# Designing a minibinder against an ArsR-type helix-turn-helix protein

The target is a protein from an unclassified member of the Bdellovibrionales that contains an ArsR-type helix-turn-helix domain, a fold typical of bacterial transcriptional regulators.

Target sequence: MVTNKNKYNCCSESSSDDIAAVRAADAELATLAKALGHPVRVHILRVLSQKQSCICGEIVEHVDGLAQSTVSQHLKILKEAGLIRGEIEGTSVCYCINLNGLKRLRVLISNV

The starting design was a minibinder of 68 residues in three helices.

Starting sequence: MDIWEEIKEILRALFRLRRRVRRLRRAGRPVSPELVEAAEAYEALAAADPGGDDDPEAFMEALDARFS

Here is the predicted structure of the unmutated complex.
């Protein structure tokens, strides 16, 4: 089953199965929306999008006025939600926008 | 190439979702707790624009002013 079809479960008459599928989709939407719903995190995504969707090394060098610990907390939130991915490249971590995460979020919103 | 434009479209869609959830709640219609959480994620963003409570363009302008 493709995860972006959560609201299409129609196996019974407004059954507990339909309710569970709606709740699961709404939970996934809430996770993604909460991760995007902070000005600093929106700005991090903007900076990534301007750098060919990836930044390797210290992102704090590209985001003025923020402490490294603050940036790291926001990156963790974005990564755990699936809006960005982290990859080890040599001794650095590269953070990249996760296009599949953005696409999934768009689909989830459209199904409400 | 158009990643920032996609993000802006998602923000616009989330502001519309927030408005829809608020309307459903005012009408007394049931809304899942998870969907309420999604809508509440944007209350602070929307509150940053006192003249346009559900205006994603005003939010994006404020973001530019803050980080430009």
């Amino acid at each position: 089953m493709v995860t972006n079809k959560n609201k299409y479960n129609c196996c019974s008459e407004s059954s507990s199965d339909d309710i569970a599928a709606v709740r699961a989709a709404d939970a996934e939407l809430a996770t993604l929306a909460k991760a995007l719903g902070h000005p600093v995190r929106v700005h991090i995504l903007r900076v990534l999008s301007q750098k060919q969707s990836c930044i390797c090394g210290e992102i704090v060098e590209h985001v003025d006025g923020l402490a490294q610990s603050t940036v790291s907390q926001h990156l963790k939130i974005l990564k755990e939600a699936g809006l960005i991915r982290g990859e080890i490249e040599g001794t650095s971590v590269c953070y990249c926008i996760n296009l599949n995460g953005l696409k999934r979020l768009r689909v989830l919103i459209s199904n409400v | 190439m158009d990643i920032w434009e996609e993000i802006k479209e998602i923000l616009r869609a989330l502001f519309r979702l927030r408005r829809r959830v608020r309307r459903l709640r005012r009408a007394g219609r049931p809304v899942s707790p998870e969907l309420v959480e999604a809508a509440e994620a944007y209350e602070a963003l929307a509150a940053a624009d006192p003249g346009g409570d559900d205006d994603p363009e005003a939010f994006m302008e404020a973001l530019d002013a803050r980080f430009s």

The site was largely helical. Binder helix 1 lay along a hydrophobic surface including target Leu36, Val42, Leu102, Leu105 and Ile109. Helix 2 ran from target Asp26 past Lys34 to Pro39, and helix 3 covered target Pro39, His43 and Arg46.

All structures and binding outcomes here came from computational prediction, and none was measured. Each round applied several mutations to the best design so far and was compared with it, so the explanations are inferences.

## Round 1: Ile3Val/Glu6Arg/Ala13Gly/Leu35Glu

Predicted affinity decreased with these mutations. Binder Glu6 had formed a salt bridge with target Arg106, where Arg6 now set two positive charges together. Glu35 likewise traded packing on target Val112 for a negative charge near Asp26. Gly13 hardly reached target Ile109, although Val3 kept its predecessor's contacts. Charge repulsion was a plausible cause.

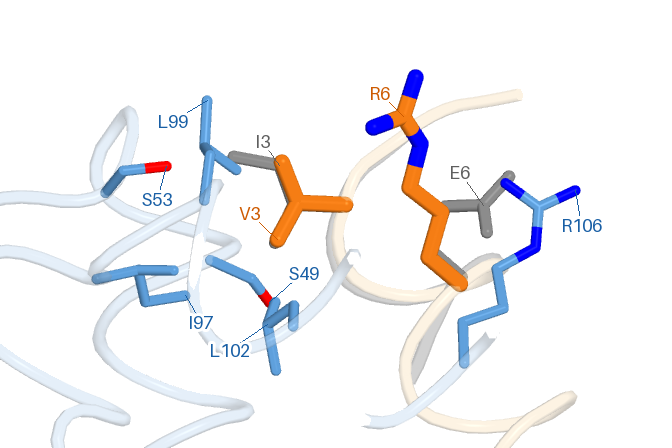
Ile3Val and Glu6Arg near target Ser49, Ile97, Leu99 and Arg106, with old side chains in gray, new ones in orange and target residues in blue. These views use one predicted model apiece and draw its polar contacts as dashes; the text goes by what most predictions agree on, which may be fewer bonds.

## Round 2: Glu34Gln/Ala41Gly/Asp64Ser/Arg66Asp

This variant was expected to be a weaker binder. Gln34 lost the salt bridge to target Arg23, and Ser64 reduced the one with target Arg46 to a hydrogen bond. Gly41 only grazed target Lys34, and Asp66 had no lasting contact. Glycine may also have loosened helix 2.

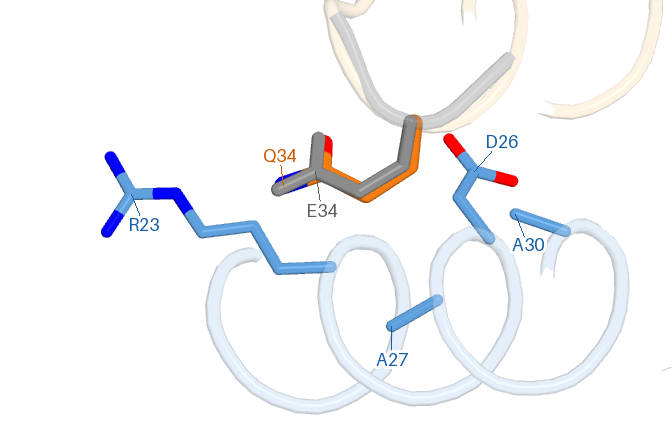
Glu34Gln beside target Arg23, Asp26 and Ala27.

## Round 3: Met1Ser/Leu63Ile

The pair scored above the starting design. In helix 3, Ile63 kept leucine's packing on target Pro39 and Val42 and added His43, suggesting that its branching suited this patch. Ser1 brushed target Ser49, whereas methionine had made no steady contact. Both mutations were carried forward.

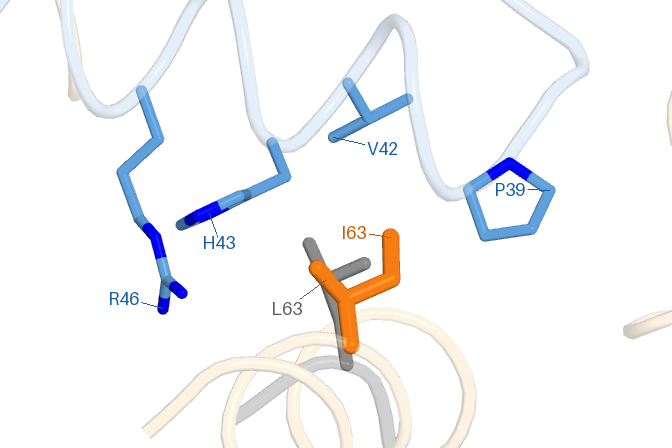
Leu63Ile with target Pro39, Val42 and His43.

## Round 4: Glu9Asp/Leu35Trp

Predicted binding was essentially unchanged, and neither mutation was kept. Trp35 packed on target Asp26 and Val112 as leucine had, adding a hydrogen bond to Asp26. Binder Ser32 lost its own bond to that aspartate, perhaps cancelling the gain. Position 9 remained only marginally in touch with target Arg106.

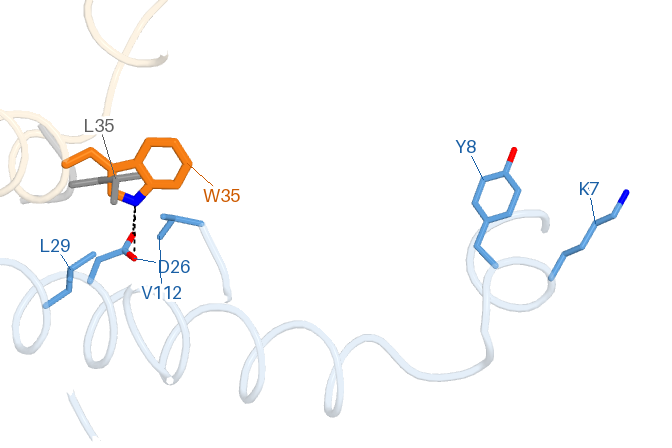
Leu35Trp near target Asp26 and Val112.

## Round 5: Val31Ser/Ala38Pro

The resulting design was predicted to bind worse. Binder Ala38 had rested on target Leu29 and Ala30, but proline retained only Leu29. Proline cannot donate a backbone hydrogen bond and may have distorted helix 2, along which binder Tyr42 and Leu45 also lost contacts. Ser31 gave up only a faint touch on target Tyr8.

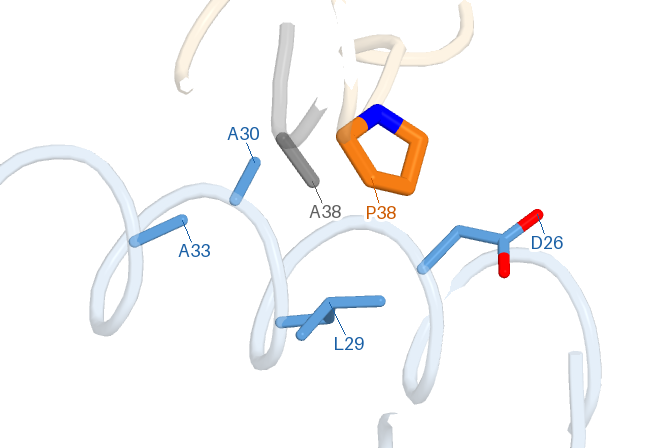
Ala38Pro against target Leu29 and Ala30.

## Round 6: Glu37Ser/Ala41Leu

This pair scored about level with the best design so far and was not adopted. Ser37 replaced a salt bridge to target Lys34 with a hydrogen bond, and the larger Leu41 lost alanine's close packing on target Ala33 and Lys34. New contacts from binder Glu43 and Ala44 to target His38 and Gly37, respectively, may have compensated.

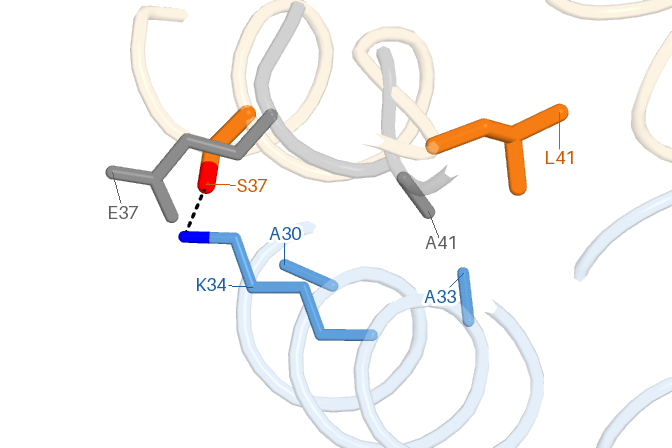
Ala41Leu and Glu37Ser facing target Ala30, Ala33 and Lys34.

## Round 7: Leu17Val/Pro30Met/Tyr42Trp/Phe67Gly

These changes lowered predicted affinity. The ring of binder Phe67 had covered target Pro39, Val40 and His43, and glycine left only glancing contacts with His43 and Arg46. Trp42 lost tyrosine's contact with target Gly37. Val17 still met target Val112 and Met30 lay clear of the interface, pointing to the two aromatic positions as likelier causes.

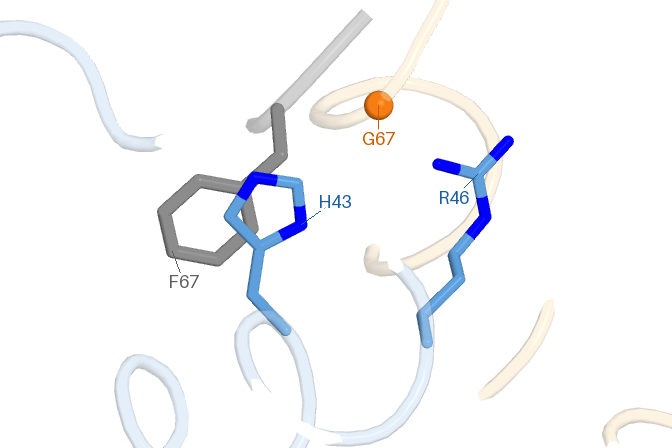
Phe67Gly near target His43 and Arg46, with the old binder laid onto the new pose.

## Round 8: Arg20Ser/Leu35Trp/Glu37Ala/Phe67Asp

The variant scored below the best design so far. Asp67 formed a hydrogen bond to target His43 and a salt bridge to Arg46, but abandoned the ring's hydrophobic packing. Ser20 lost arginine's hydrogen bond to the target Val112 backbone, and Ala37 lost the bridge to target Lys34. The new polar contacts, including one from Trp35 to target Asp26, apparently did not repay these losses.

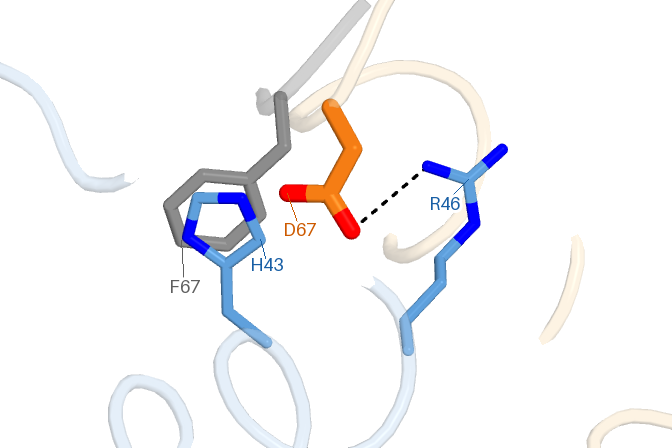
Phe67Asp beside target His43 and Arg46, with the old binder superimposed on the new pose.

## Round 9: Pro30Met/Ser32Ile/Leu45Ile/Phe67Met

A weaker binder was predicted. Met67, although hydrophobic, held only target His43 of phenylalanine's partners. Binder Ile45 shifted from target Pro39 to Gly37, so Pro39 lost cover from two directions. Ile32 exchanged a hydrogen bond to target Asp26 for packing, and Met30 merely skimmed target Arg23.

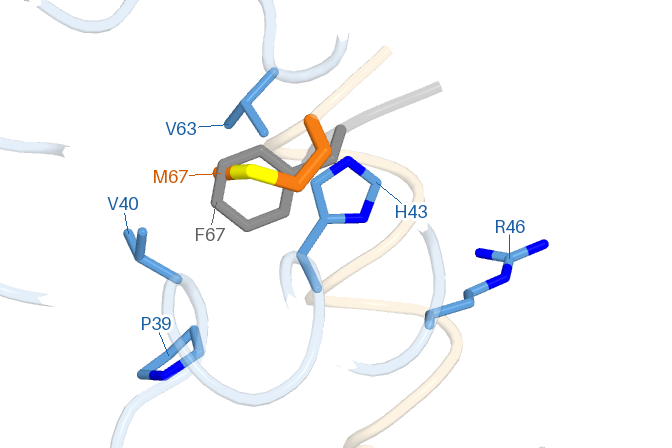
Phe67Met with target Pro39, Val40 and His43.

## Round 10: Trp4Ser/Leu11Trp/Leu35Arg/Arg66Phe

Predicted affinity fell sharply. Binder Trp4 had packed on target Val42 and Arg46, both beyond serine's reach, and Trp11 lost leucine's contact with target Leu36. Phe66 took up contacts with Val42 and Arg46, and Arg35 formed a salt bridge with target Asp26. Disrupted packing along helix 1 probably outweighed those gains.

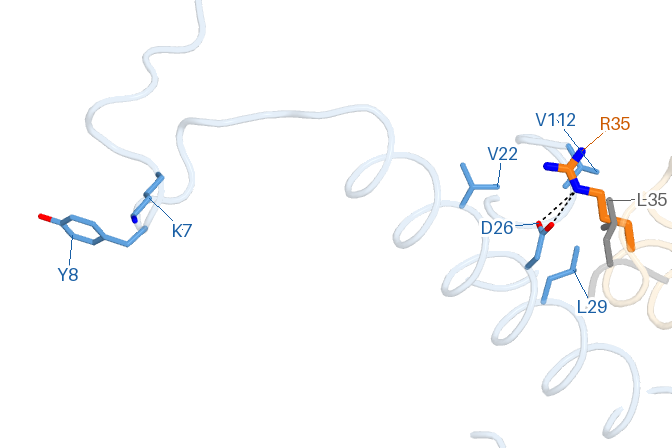
Leu35Arg near target Asp26 and Val112.

## Round 11: Trp4Tyr/Ser32Leu/Leu45Tyr/Phe67Val

This combination was predicted to bind far worse. Tyr4 kept target Arg46 but lost Val42, Val67 retained only target His43, and Leu32 could not hydrogen-bond to target Asp26. Binder Tyr45 gained packing and hydrogen bonds to the backbone of target Leu36 and His38, which seemingly could not offset shrinking the side chains at positions 4 and 67.

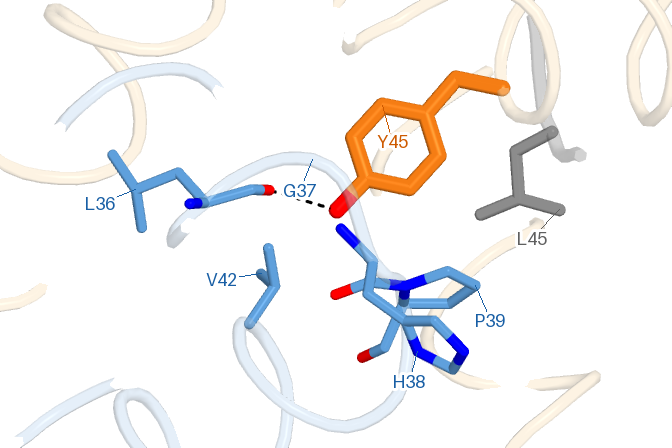
Leu45Tyr along target Leu36, Gly37, His38 and Pro39.

## Round 12: Ile7Leu/Leu35Lys/Ala41Leu/Tyr42Phe

The design scored far below the best so far. Binder Leu7 kept target Leu45 but lost Leu102, Leu41 lost target Ala33, and Phe42 no longer met target Gly37. Lys35 gained a salt bridge with target Asp26. These modest contact changes did not readily explain so large a drop.

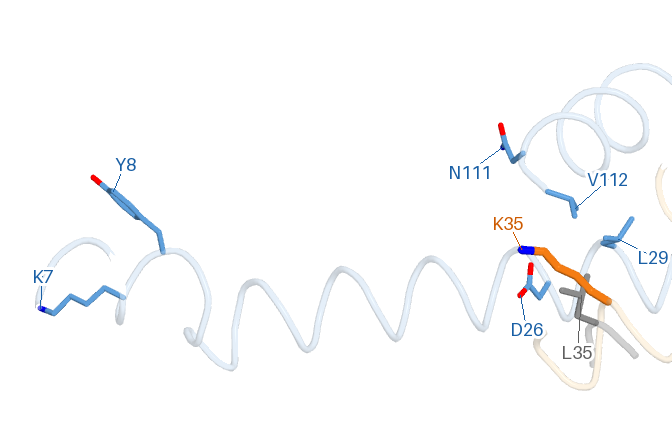
Leu35Lys beside target Asp26 and Val112.

## Round 13: Ile7Trp/Ala41Gln

Predicted affinity decreased. Trp7 extended beyond isoleucine's partners, target Leu45 and Leu102, to Leu36, Leu83, Ile97 and Leu105, while Gln41 preserved alanine's contacts. However, the salt bridges from binder Glu6 to target Arg106 and from binder Glu37 to target Lys34 disappeared. The bulky ring may have filled the hydrophobic hollow at the cost of shifting the binder.

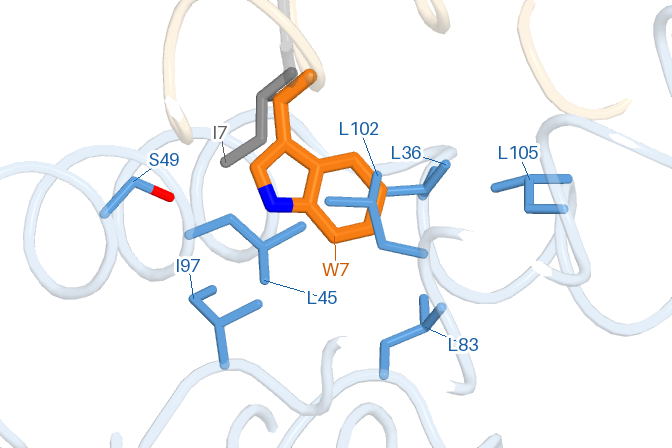
Ile7Trp among target Leu36, Leu45, Leu83, Ile97, Leu102 and Leu105.

## Round 14: Ala13Tyr/Glu37Arg

The pair was expected to weaken binding. Tyr13 kept alanine's contact with target Ile109 and added Arg106. Arg37 reversed the charge that had paired with target Lys34 and was left just brushing Ala30. Since serine had been tolerated there in round 6, the positive charge or the bulk of Tyr13 may have mattered more than the missing bridge.

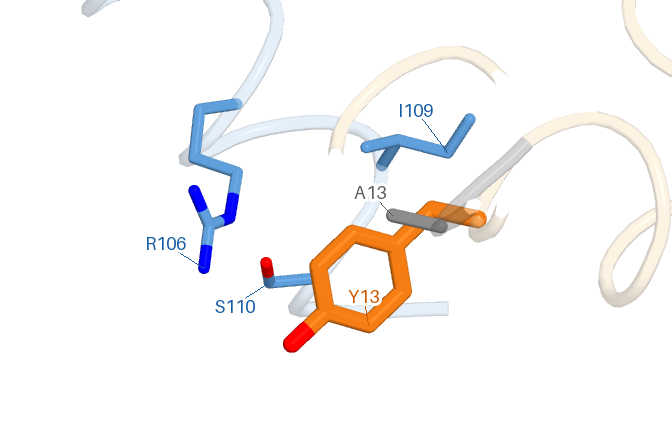
Ala13Tyr next to target Arg106 and Ile109.

## Round 15: Ile10Gln/Leu17Ile/Glu34Gln/Phe59Ile

Predicted affinity increased, and all four mutations were carried forward. Binder Ile10 had packed on target Leu102, Leu105 and Arg106; glutamine kept Leu105 and hydrogen-bonded to the Leu102 backbone. Ile17 and Ile59 withdrew from target Val112 and Val42, respectively, and Gln34 lost the bridge to target Arg23. Meanwhile binder Leu14 moved from target Ile109 to Leu36, binder Leu45 reached target Val42, and binder Ala48 met target Pro39. The new bond and this repacking could explain the gain, though no mutation was isolated.

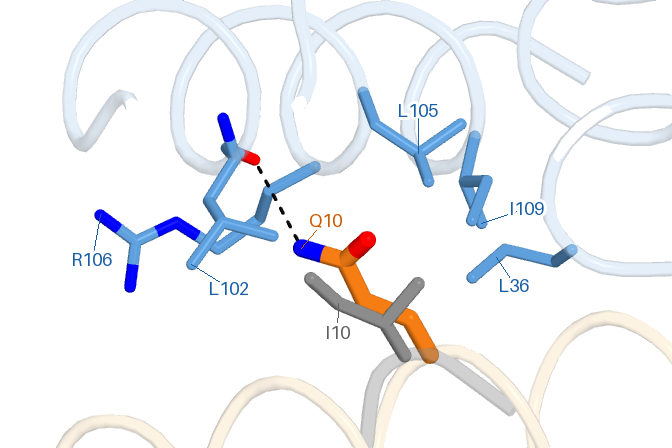
Ile10Gln with target Leu102, Leu105 and Arg106.

## Round 16: Leu11Asn/Ile63Leu

This variant scored below the new best design. Polar Asn11 scarcely met target Leu36 and Val42, a hydrophobic patch that leucine had covered. Restoring Leu63 kept target Pro39 but lost Val42 and His43. Both mutations thus uncovered Val42, a plausible reason for the decline.

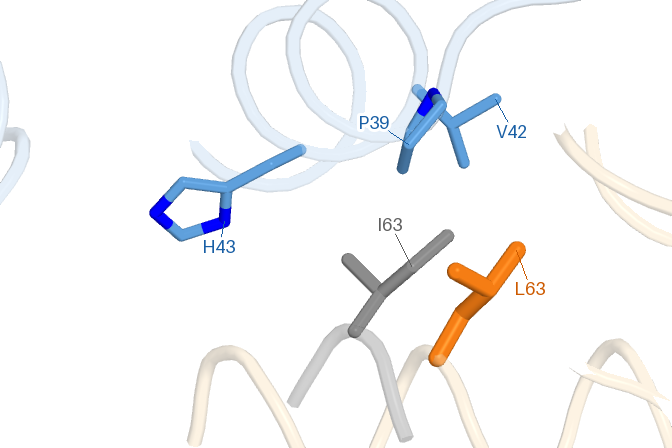
Ile63Leu facing target Pro39, Val42 and His43.

## Round 17: Gln10Ile/Ala13Gln

Binding was predicted to be worse. Ile10 recovered its earlier packing but gave up the hydrogen bond to the target Leu102 backbone, and binder Leu14 left target Leu36. Gln13 stayed on target Ile109 and added a hydrogen bond to Arg106. The result supported glutamine at position 10, although enlarging position 13 might also have been costly.

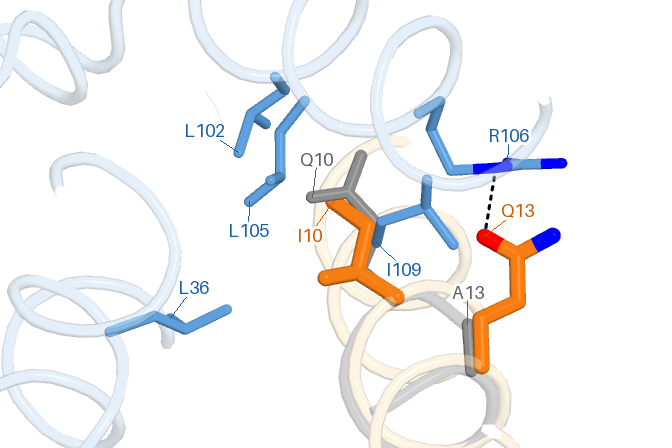
Gln10Ile and Ala13Gln near target Leu102, Leu105, Arg106 and Ile109.

## Round 18: Leu11Ile/Gln34Ala

Predicted affinity held about steady, and the pair was not retained. Ile11 covered target Leu36 and Val42 just as leucine had, suggesting that either hydrophobic shape served. Ala34 kept target Asp26 and lost Ala27, with little apparent consequence.

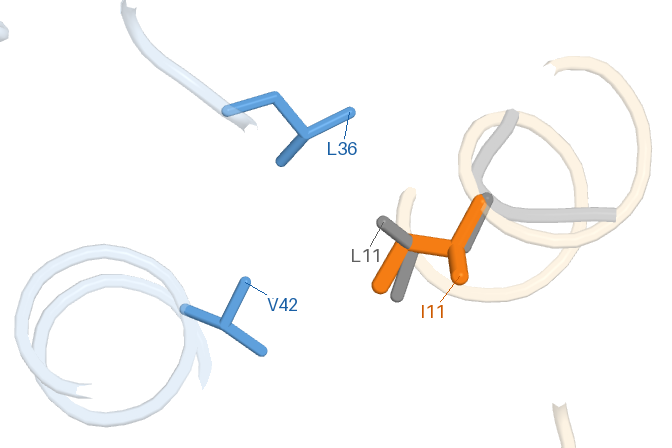
Leu11Ile against target Leu36 and Val42.

## Round 19: Gln10Val/Ala13Arg/Leu14Ile/Leu35Val

These mutations gave a weaker predicted binder. Val10 could not make glutamine's hydrogen bond to target Leu102. Arg13 bonded to target Ser110 but brought a positive charge close to Arg106. Ile14 left target Ala33 and Leu36 for Ile109, while Val35 stayed on target Val112. Repulsion and the lost anchoring of helix 1 were both possible causes.

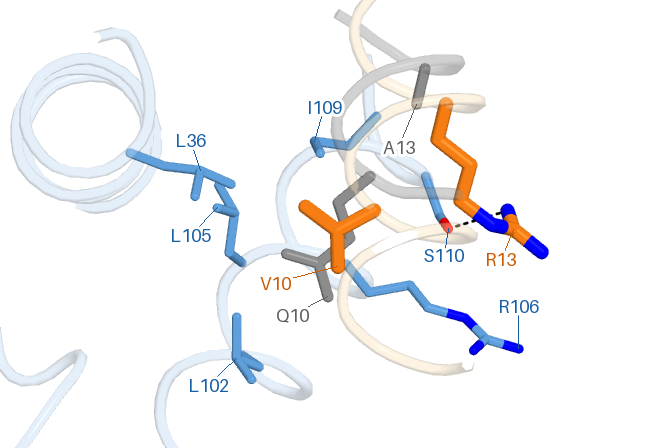
Gln10Val and Ala13Arg with target Leu102, Arg106, Ile109 and Ser110.

## The final design

The best design overall came from round 15 and carried Met1Ser/Ile10Gln/Leu17Ile/Glu34Gln/Phe59Ile/Leu63Ile. It was predicted to bind far better than the start, with a confidently modelled interface.

Final sequence: SDIWEEIKEQLRALFRIRRRVRRLRRAGRPVSPQLVEAAEAYEALAAADPGGDDDPEAIMEAIDARFS

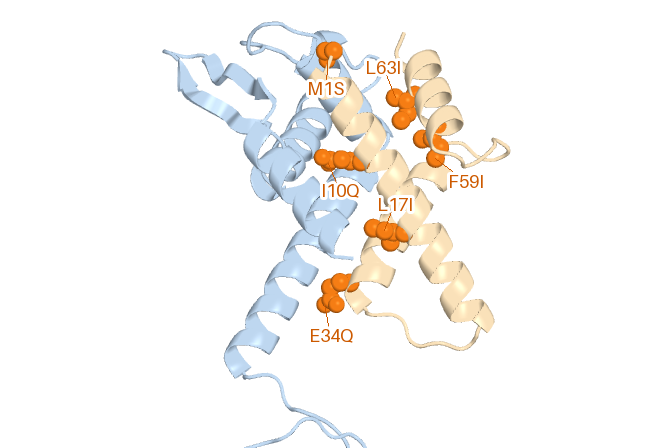
The whole final complex, with the target in pale blue, the binder in pale orange and side chains that differ from the start as orange spheres.

## What this target wants from a binder

The predictions favored closely fitted hydrophobic side chains on binder helix 1: a large Trp4 over target Val42 and Arg46, Ile7 against target Leu45 and Leu102, leucine or isoleucine at position 11, and Leu14 on target Leu36. Beside them, they favored glutamine at position 10, bonded to the target Leu102 backbone, and a small alanine at 13. Around target Pro39, Val42 and His43, the preferred binder residues were Leu45, a branched Ile63 and an aromatic Phe67.

Acidic binder residues at 6, 37 and 64 complemented target Arg106, Lys34 and Arg46, although serine was tolerated at 37. Position 34 needed no charge.

The predictions argued against like charges near target Arg106, Lys34 or Asp26, glycine or proline at helical contact positions, and smaller replacements for binder Trp4 or Phe67. Charged residues at position 35 appeared only in poorer designs, even when they formed a salt bridge. Because mutations always came in groups, these preferences remain inferences, but added contacts repeatedly failed to raise predicted affinity when existing ones were lost.